The target is a sulfotransferase domain-containing protein from Rhodobacterales.

Target sequence: MNVQTEQLRQYLGPVTNTDIWASFRVRADDVYVVTPPKCGTTWTLHIAMMLILGRAEAEAGTRDNAPWLDMALRDRPAMAAMLDGLDRRRCIKSHTPMDGIAYGAEPTYLAVYRHPVDAFFSFRSHVHNMKDGSIFADVVPDDLAAAFQRFLSAPVTDTGTDDFSLAAIVHHYQQAKARQSNGNVHFLHYADLTRDLAGQVARLNDLLGTGVAPDTLREIVQANTFASARRTAEASAGRFSDASPFKDHAQFYASGTSNKWQGRLSDADIAAYTDRLNASLPAEDVAWLNWGDPGTAAQGQADPSLPDRP

Starting minibinder sequence: SEILRKFREIIRTEILDDDDVRAIALLLAKEREKGEYLEEIEELFEELKEAVNGDKYIDRDSG

Structure prediction before any mutation:
């Protein structure tokens, strides 16, 4: 049976090149972590790899163990060859919408999303945290309103998610949803990871069939808390030179919460976001994409298209 | 050209993760769209590729 039907959409951008997917052979027990940028990719890779390995190893989800296979600047044939030679279950990262990756009926796909406005601010904060980032203002606008309007209005392009836009996030989500009925695409949300990490780790243990015992699950949960990531970054601070592109590595991890945009966007910008998202997706998908599992929000949620109120 | 000098300094001297590489590559692509200094920009992309595949590349905050 030919699960890959010759019509993979090709994406090519500054950091994405999907050429390798045409010849890449999936394994039935593979785990793919597929996300738009800034939606919890590394977090999910570490959790998945720790479950696969059956231990809370600090380097489990790093690129040597869970590579970004369609990364334009990497040697993709060499990465594919390394993956072909692995004697363990593979975990593979991509930011490419699922119409552009090798999709099979047997592998597990973890499709991870975050409130699109939170993802926008996460990328913007990263650029502004870079040393000398202000000298690149012509390329990344310092004016928040202009940057947000570009995020809202830019279309999906053949770069996939390299042209980081609301439309690209929505397209990515739609391509994952289109494959949901096959039973092997599982949706995770950054807000659920933040709010109920232990529950999400237990859920992944079950759906991946990794059989990790409760004591080790607790270790994996502990290793993946935002506070643990911050403590690790602070302990590592001495290994970054003064030439580091970040002004303060510990500050990069300062917040473990969503809603970084609260009070920073006008009511008109929020309304424009809401209108565009509602025009693109059914109401239940809008609610989930913004806030994750509505069951965990049983205690009186505000409009799902808006941030939590102070 | 001063902008490109700063890109070169960052690429040559910094330890980069996936998010750093994305930010730099997107910014270089925007500079290329301006149509000036194309040879220098292509050299910077090649230097970025070398950095990504070398020992100075780290897996932190990749997205």
């Amino acid at each position: 049976m030919n699960v890959q039907t010759e019509q993979l959409r090709q994406y090519l951008g500054p950091v994405t090149n999907t050429d390798i997917w045409a010849s890449f052979r999936v394994r039935a027990d593979d785990v793919y972590v597929v996300t738009p940028p800034k939606c919890g990719t590394t977090w999910t890779l570490h959790i998945a790899m720790m479950l696969i390995l059956g231990r809370a190893e600090a380097e489990a989800g790093t690129r040597d163990n869970a590579p970004w296979l369609d990364m334009a600047l990497r040697d993709r044939p060499a990465m594919a060859a390394m993956l072909d030679g692995l004697d363990r279950r593979r975990c593979i990262k991509s930011h490419t919408p699922m119409d552009g990756i090798a999709y099979g009926a047997e592998p597990t796909y973890l499709a991870v999303y975050r409130h699109p406005v939170d993802a926008f601010f996460s990328f913007r904060s990263h650029v502004h945290n870079m040393k000398d980032g202000s000298i690149f203002a012509d390329v990344v606008p310092d004016d928040l309103a202009a940057a947000f309007q570009r995020f809202l209005s830019a279309p999906v392009t053949d770069t996939g998610t390299d042209d980081f836009s609301l439309a690209a996030i929505v397209h990515h989500y739609q391509q994952a949803k289109a494959r949901q009925s096959n039973g092997n695409v599982h949706f995770l949300h950054y807000a659920d990871l933040t709010r109920d990490l232990a529950g999400q780790v237990a859920r992944l243990n079950d759906l991946l069939g990794t059989g990790v015992a409760p004591d080790t699950l607790r270790e994996i949960v502990q290793a993946n808390t935002f506070a643990s990531a911050r403590r690790t970054a602070e302990a590592s601070a001495g290994r970054f030179s003064d030439a580091s592109p970040f002004k303060d590595h510990a500050q990069f991890y300062a917040s473990g919460t969503s809603n970084k945009w609260q009070g920073r966007l006008s009511d008109a910008d929020i309304a424009a976001y809401t209108d565009r998202l509602n025009a693109s997706l059914p109401a239940e998908d809008v609610a989930w994409l913004n806030w994750g599992d509505p069951g965990t929000a049983a205690q009186g949620q505000a409009d799902p298209s808006l941030p939590d109120r102070p | 050209s001063e902008i490109l000098r700063k890109f070169r300094e960052i690429i040559r001297t910094e330890i980069l993760d996936d998010d750093d590489v994305r930010a730099i590559a997107l910014l270089l692509a925007k500079e290329r769209e301006k149509g000036e200094y194309l040879e220098e920009i292509e050299e910077l992309f090649e230097e970025l590729k070398e950095a990504v595949n070398g020992d100075k590349y780290i897996d932190r905050d990749s997205g």

All structures and binding effects here are model predictions, and experiments might show otherwise.

Would a binder with phenylalanine in place of Leu26, methionine in place of Leu27 and glycine in place of Asp59 bind more weakly than the starting design, or more strongly?

Probably neither; the predictions are roughly equal. The pose shifts, and Phe26 loses the leucine's packing against target Pro14 and Phe123, while Met27 adds target Met130 to its contacts. Gly59 still hydrogen-bonds to the backbone of target Arg63, now through its own backbone. The starting design remains the template, the best design so far, on which each trial builds.

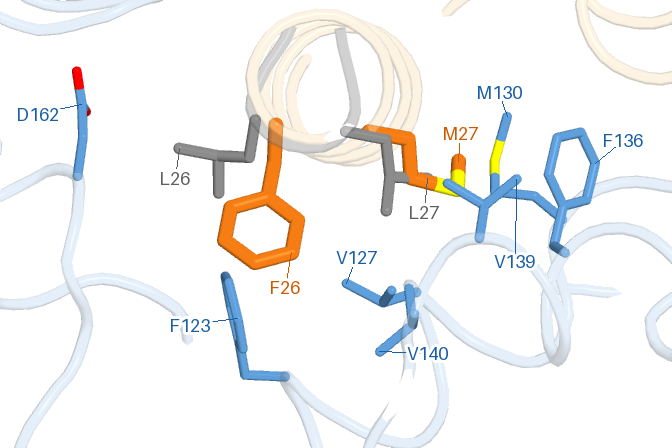
Methionine in place of Leu27 and phenylalanine in place of Leu26 near target Phe123, Met130 and Phe136, with old side chains gray, new ones orange and target residues blue. In every panel, a dashed line is a polar contact in that particular model; the text counts only contacts that most of the models share.

What effect does leucine in place of Asp18 have on the binder's affinity?

Predicted affinity decreases. Leucine, in the binder's second helix, rests against target Trp68 as the aspartate does, but cannot form the salt bridge with target Lys93. Losing that charge pair is the likely cost, and the template keeps Asp18.

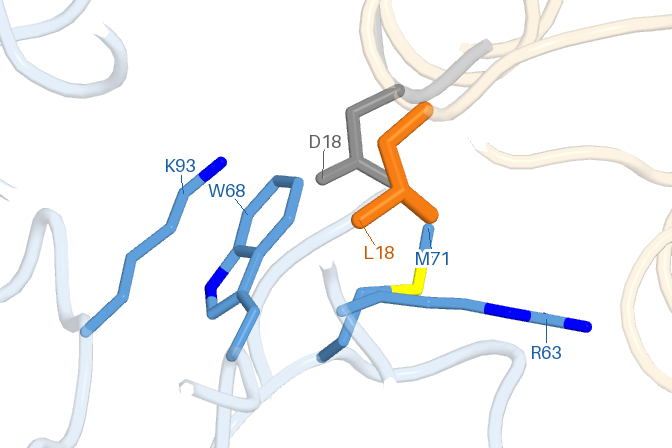
Leucine in place of Asp18, beside target Trp68 and Lys93.

Do isoleucine in place of Thr13, tyrosine in place of Ala25 and lysine in place of Asn53 make the binder stickier?

No, it is predicted to be far less sticky, and the changes are dropped. In the template, Thr13 has no steady contact, Ala25 lies against target Pro14, and Asn53 hydrogen-bonds to target Arg74 and the backbone of Leu73. Tyrosine might crowd the proline and lysine might repel the arginine, but the variant cannot be placed reliably enough to tell.

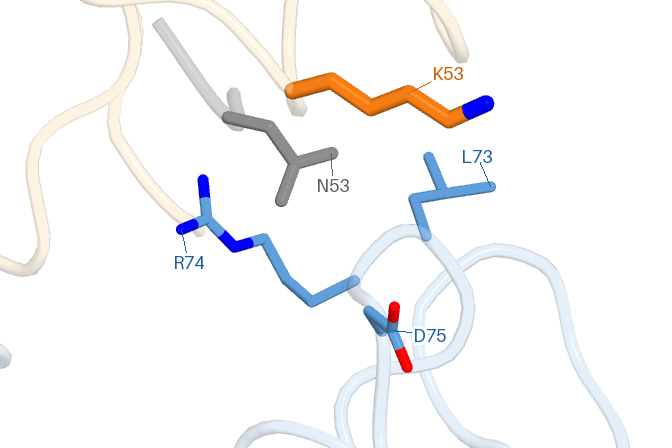
Lysine in place of Asn53, with target Leu73, Arg74 and Asp75.

How does a variant with threonine in place of Asp19, arginine in place of Lys49 and aspartate in place of Ser62 bind compared with the template?

It is predicted to bind more tightly. Thr19 trades a salt bridge with target Lys38 for a hydrogen bond and adds packing against target Phe123. Arg49 leans on target Leu73 as the lysine does. In the binder's tail, Ser62's hydrogen bond to target Thr42 gives way to bonds from Asp62 to target Lys38, Thr41 and Thr42. Some involve the target's backbone, whose amide groups suit a carboxylate. All three changes enter the template, their separate contributions unknown.

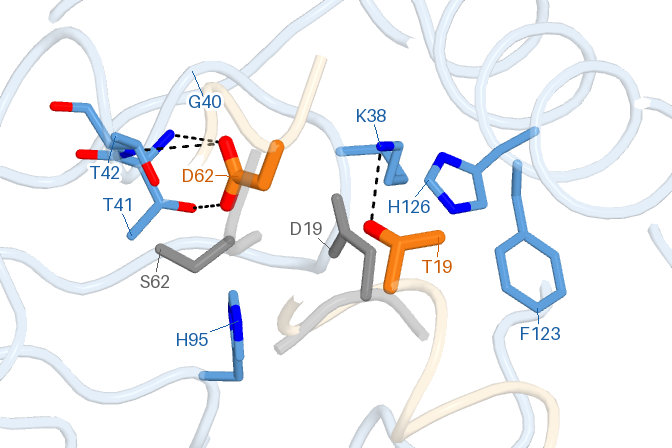
Aspartate in place of Ser62 and threonine in place of Asp19, with target Lys38, Thr41, Thr42, Phe123 and His126.

Would isoleucine in place of Phe7 and histidine in place of Lys30 weaken the binder's hold, or strengthen it?

Strengthen it, the prediction suggests. Lys30 sits near the like charge of target Arg150, whereas His30 avoids that pairing and hydrogen-bonds to target Asp138. In the first helix, Ile7 only grazes target Ile135, giving up the phenylalanine's packing there and against target Phe136. The contacts make histidine the more plausible source of the gain, though the trial does not isolate it. Both changes are carried forward.

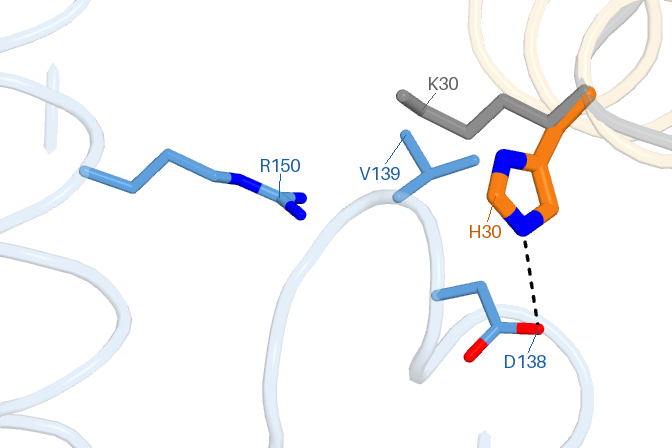
Histidine in place of Lys30, near target Asp138, Val139 and Arg150.

What happens to affinity with asparagine in place of both Asp59 and Asp62, and tryptophan in place of Gly63?

No discernible effect is predicted. Trp63 gains contact with target Ala229, while Asn59 loses the hydrogen bond to the backbone of target Arg63. Binder residue 62 only brushes target Thr42 here, in the current template as well as the variant. Gain and loss may cancel, and the template stands.

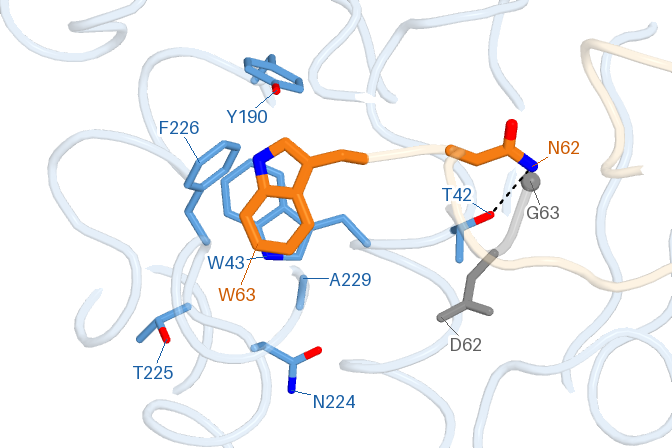
Tryptophan in place of Gly63 and asparagine in place of Asp62 near target Thr42 and Ala229, with the old binder laid onto the new pose.

Does glutamate in place of Asp18 make the binder stickier?

Yes, stickier by prediction. Glu18 keeps the packing against target Trp68 and the salt bridge with Lys93, and also touches and hydrogen-bonds to target His95. Elsewhere, binder Asp17 gains a hydrogen bond to target His126. Given leucine's poorer showing, this site appears to favor a negative charge, with glutamate's extra methylene supplying useful reach. Glu18 joins the template.

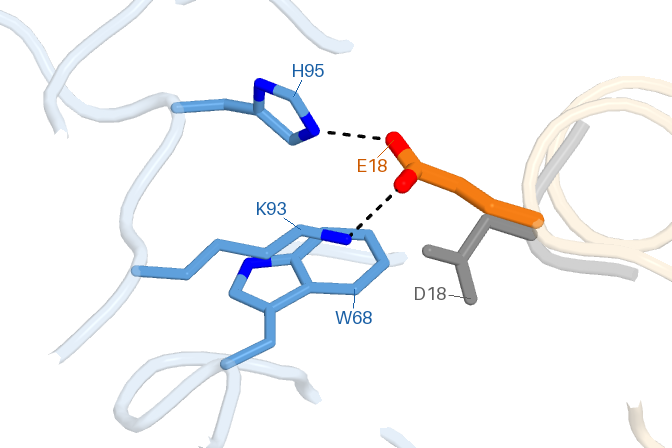
Glutamate in place of Asp18, with target Trp68, Lys93 and His95.

How does binding compare with the template's when the binder has glutamine in place of Glu9 and tyrosine in place of Ile15?

It is modelled as about the same. Gln9 loses a salt bridge with target Lys131 but also removes a negative charge near target Asp132, which may compensate. Tyr15 only skims target Arg239 and Phe240, whereas isoleucine packs against that phenylalanine. Neither change is kept.

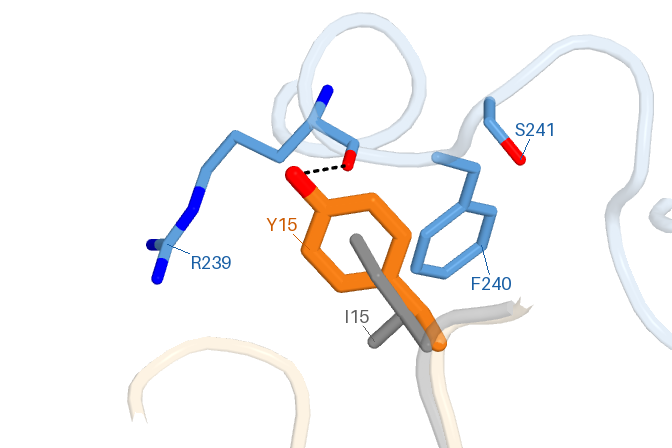
Tyrosine in place of Ile15, near target Arg239 and Phe240.

Would a variant with asparagine in place of Ser1 bind more weakly, or more strongly?

Probably neither; computed binding is roughly equal. At this tip of the binder, neither residue makes lasting contact with the target, so there seems little to gain or lose. Ser1 stays.

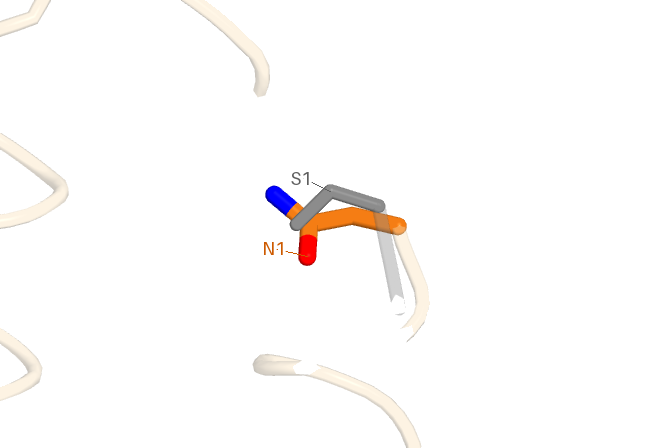
Asparagine in place of Ser1, with no target residue close enough to draw.

How does asparagine in place of Asp20 affect the binder's affinity?

It has no discernible effect on predicted affinity. Both side chains hydrogen-bond to target His126 and lie against target Met130, which suggests that this second-helix position can do its job without a charge. The template retains Asp20.

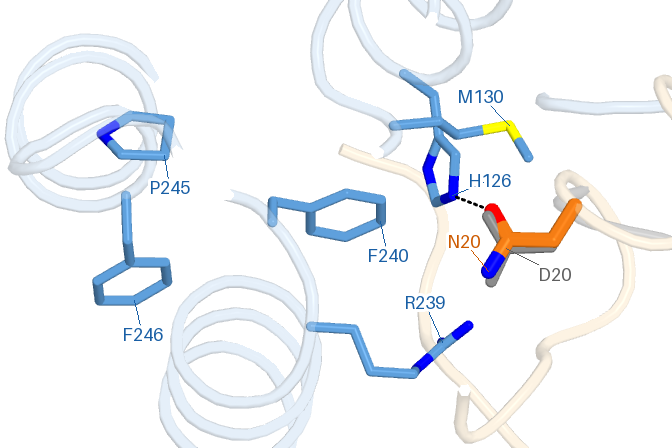
Asparagine in place of Asp20, beside target His126 and Met130.

Is the binder stickier with tryptophan in place of Ala23, glutamine in place of Gly54 and leucine in place of Gly63?

No, it is expected to be less sticky. Ala23 touches target Met130 and Phe136, while Trp23 spreads over a wider patch that includes target Phe123, Val127 and Val139. Leu63 adds packing against target Trp43, Tyr190 and Phe226, and Gln54 preserves its backbone's bond to target Arg63. However, binder Ile10 and Ile24 lose target Phe136, and binder Glu9 loses its salt bridge. Added bulk may disturb the surrounding fit, though the contacts do not clearly explain the result. The template is unchanged.

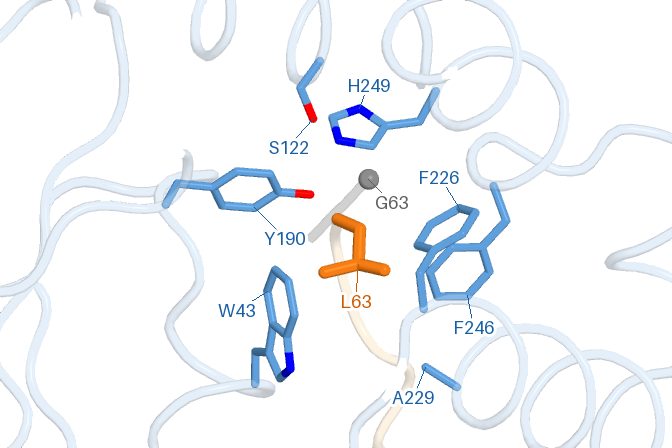
Leucine in place of Gly63, among target Trp43, Tyr190 and Phe226.

How does a variant with phenylalanine in place of Ala25 and tryptophan in place of Leu27 bind relative to the template?

It binds far more weakly in the prediction. Phe25 still meets target Pro14, but Trp27 retains only target Phe136, losing the leucine's contacts with Ile135 and Val139. The binder shifts, and its Arg22 loses a salt bridge with target Asp162. One or both rings may be too large for the second helix to seat as before. Neither is adopted.

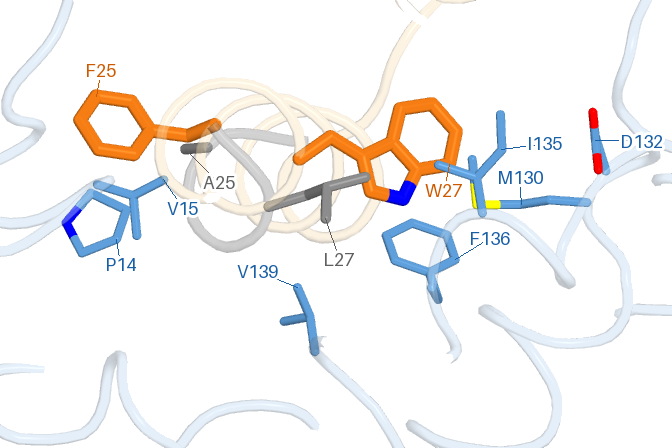
Tryptophan in place of Leu27 and phenylalanine in place of Ala25, with target Pro14, Ile135, Phe136 and Val139.

Would valine in place of Ile15 make binding weaker, or stronger?

Probably neither; the two designs are predicted to bind about equally. The shorter side chain loses the contact with target Phe240, so, as with tyrosine, the packing at this binder loop position looks dispensable. The template keeps Ile15.

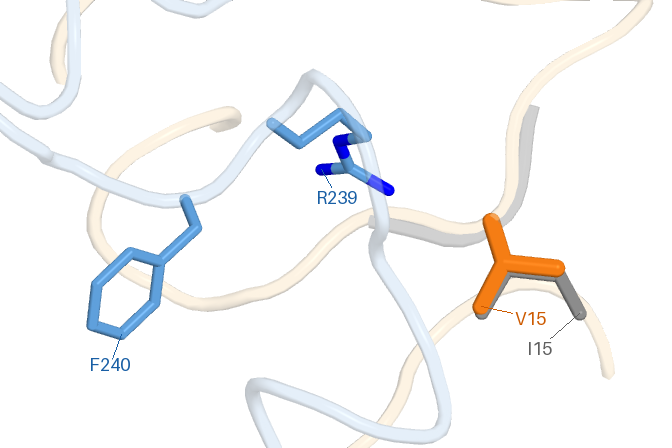
Valine in place of Ile15, near target Arg239 and Phe240.

What do leucine in place of Ile7, lysine in place of Arg22 and leucine in place of Asn53 do to the binder's affinity?

Predicted affinity falls sharply. The pose moves, and none of the new residues keeps a steady hold on the target. Gone are Arg22's salt bridge with target Asp162 and its packing against target Val15, Pro37 and Phe123, along with Asn53's hydrogen bonds. Lysine lacks arginine's broad, flat end, and leucine's side chain cannot hydrogen-bond, so either could contribute. All three changes are set aside.

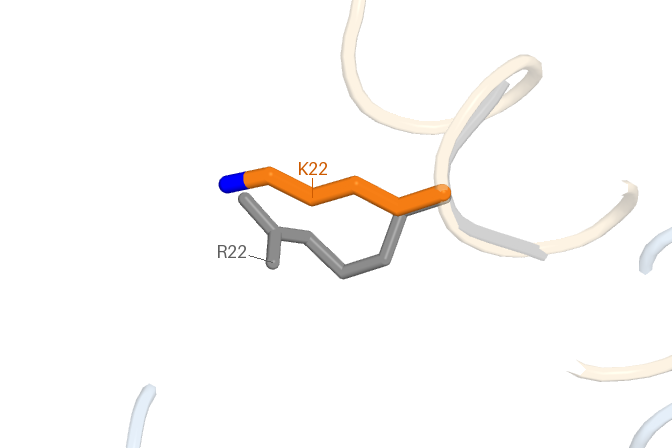
Lysine in place of Arg22, with the old binder laid onto the new pose and no target residue close enough to draw.

Do valine in place of Ala25 and glutamine in place of Gly63 make the binder stickier?

No, it is modelled as about equally sticky. Val25 keeps target Pro14 and also reaches target Val15, while the backbone of Gln63 bonds to target Ser122 and Lys260 as well as Arg114. The added contacts bring no evident advantage, and the template stands.

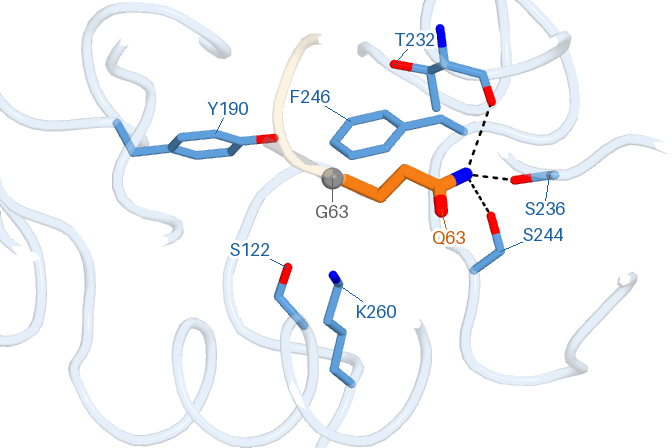
Glutamine in place of Gly63, with target Ser122, Tyr190 and Lys260.

Which design comes out best overall?

It is the template carrying Ile7, Glu18, Thr19, His30, Arg49 and Asp62, which is predicted to bind far better than the starting design.

Final minibinder sequence: SEILRKIREIIRTEILDETDVRAIALLLAHEREKGEYLEEIEELFEELREAVNGDKYIDRDDG

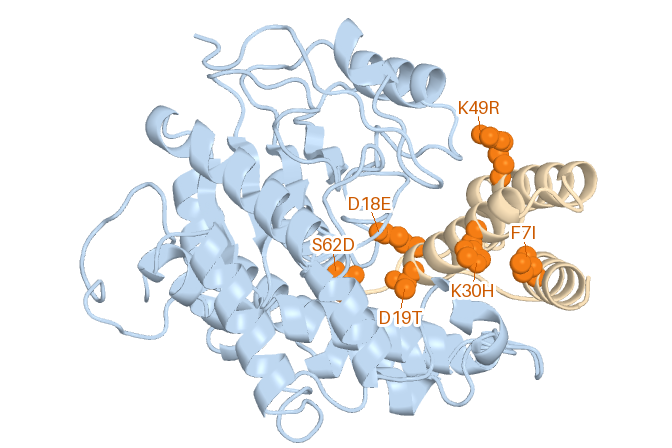
The whole final complex, with the target pale blue, the binder pale orange and the side chains that differ from the start as orange spheres.

What does this target want from a binder?

The predictions favor an interface centered on the binder's second helix. The clearest preference is for glutamate at position 18, reaching target Lys93 and His95. Arg22 pairs with target Asp162, and modest nonpolar side chains at positions 23, 24 and 27 cover the patch around target Phe136. From the third helix, Asn53 hydrogen-bonds to target Leu73 and Arg74. Thr19 beside target Lys38, His30 beside target Asp138 and Asp62 against the backbone around target Gly40 also look favorable, though each arrives with other changes.

Binder positions 1, 15 and 20 tolerate the substitutions tried. The predictions argue against leucine at position 18 and, less certainly because the changes come in groups, against large aromatic rings at 23, 25 or 27 and against replacing Arg22 or Asn53.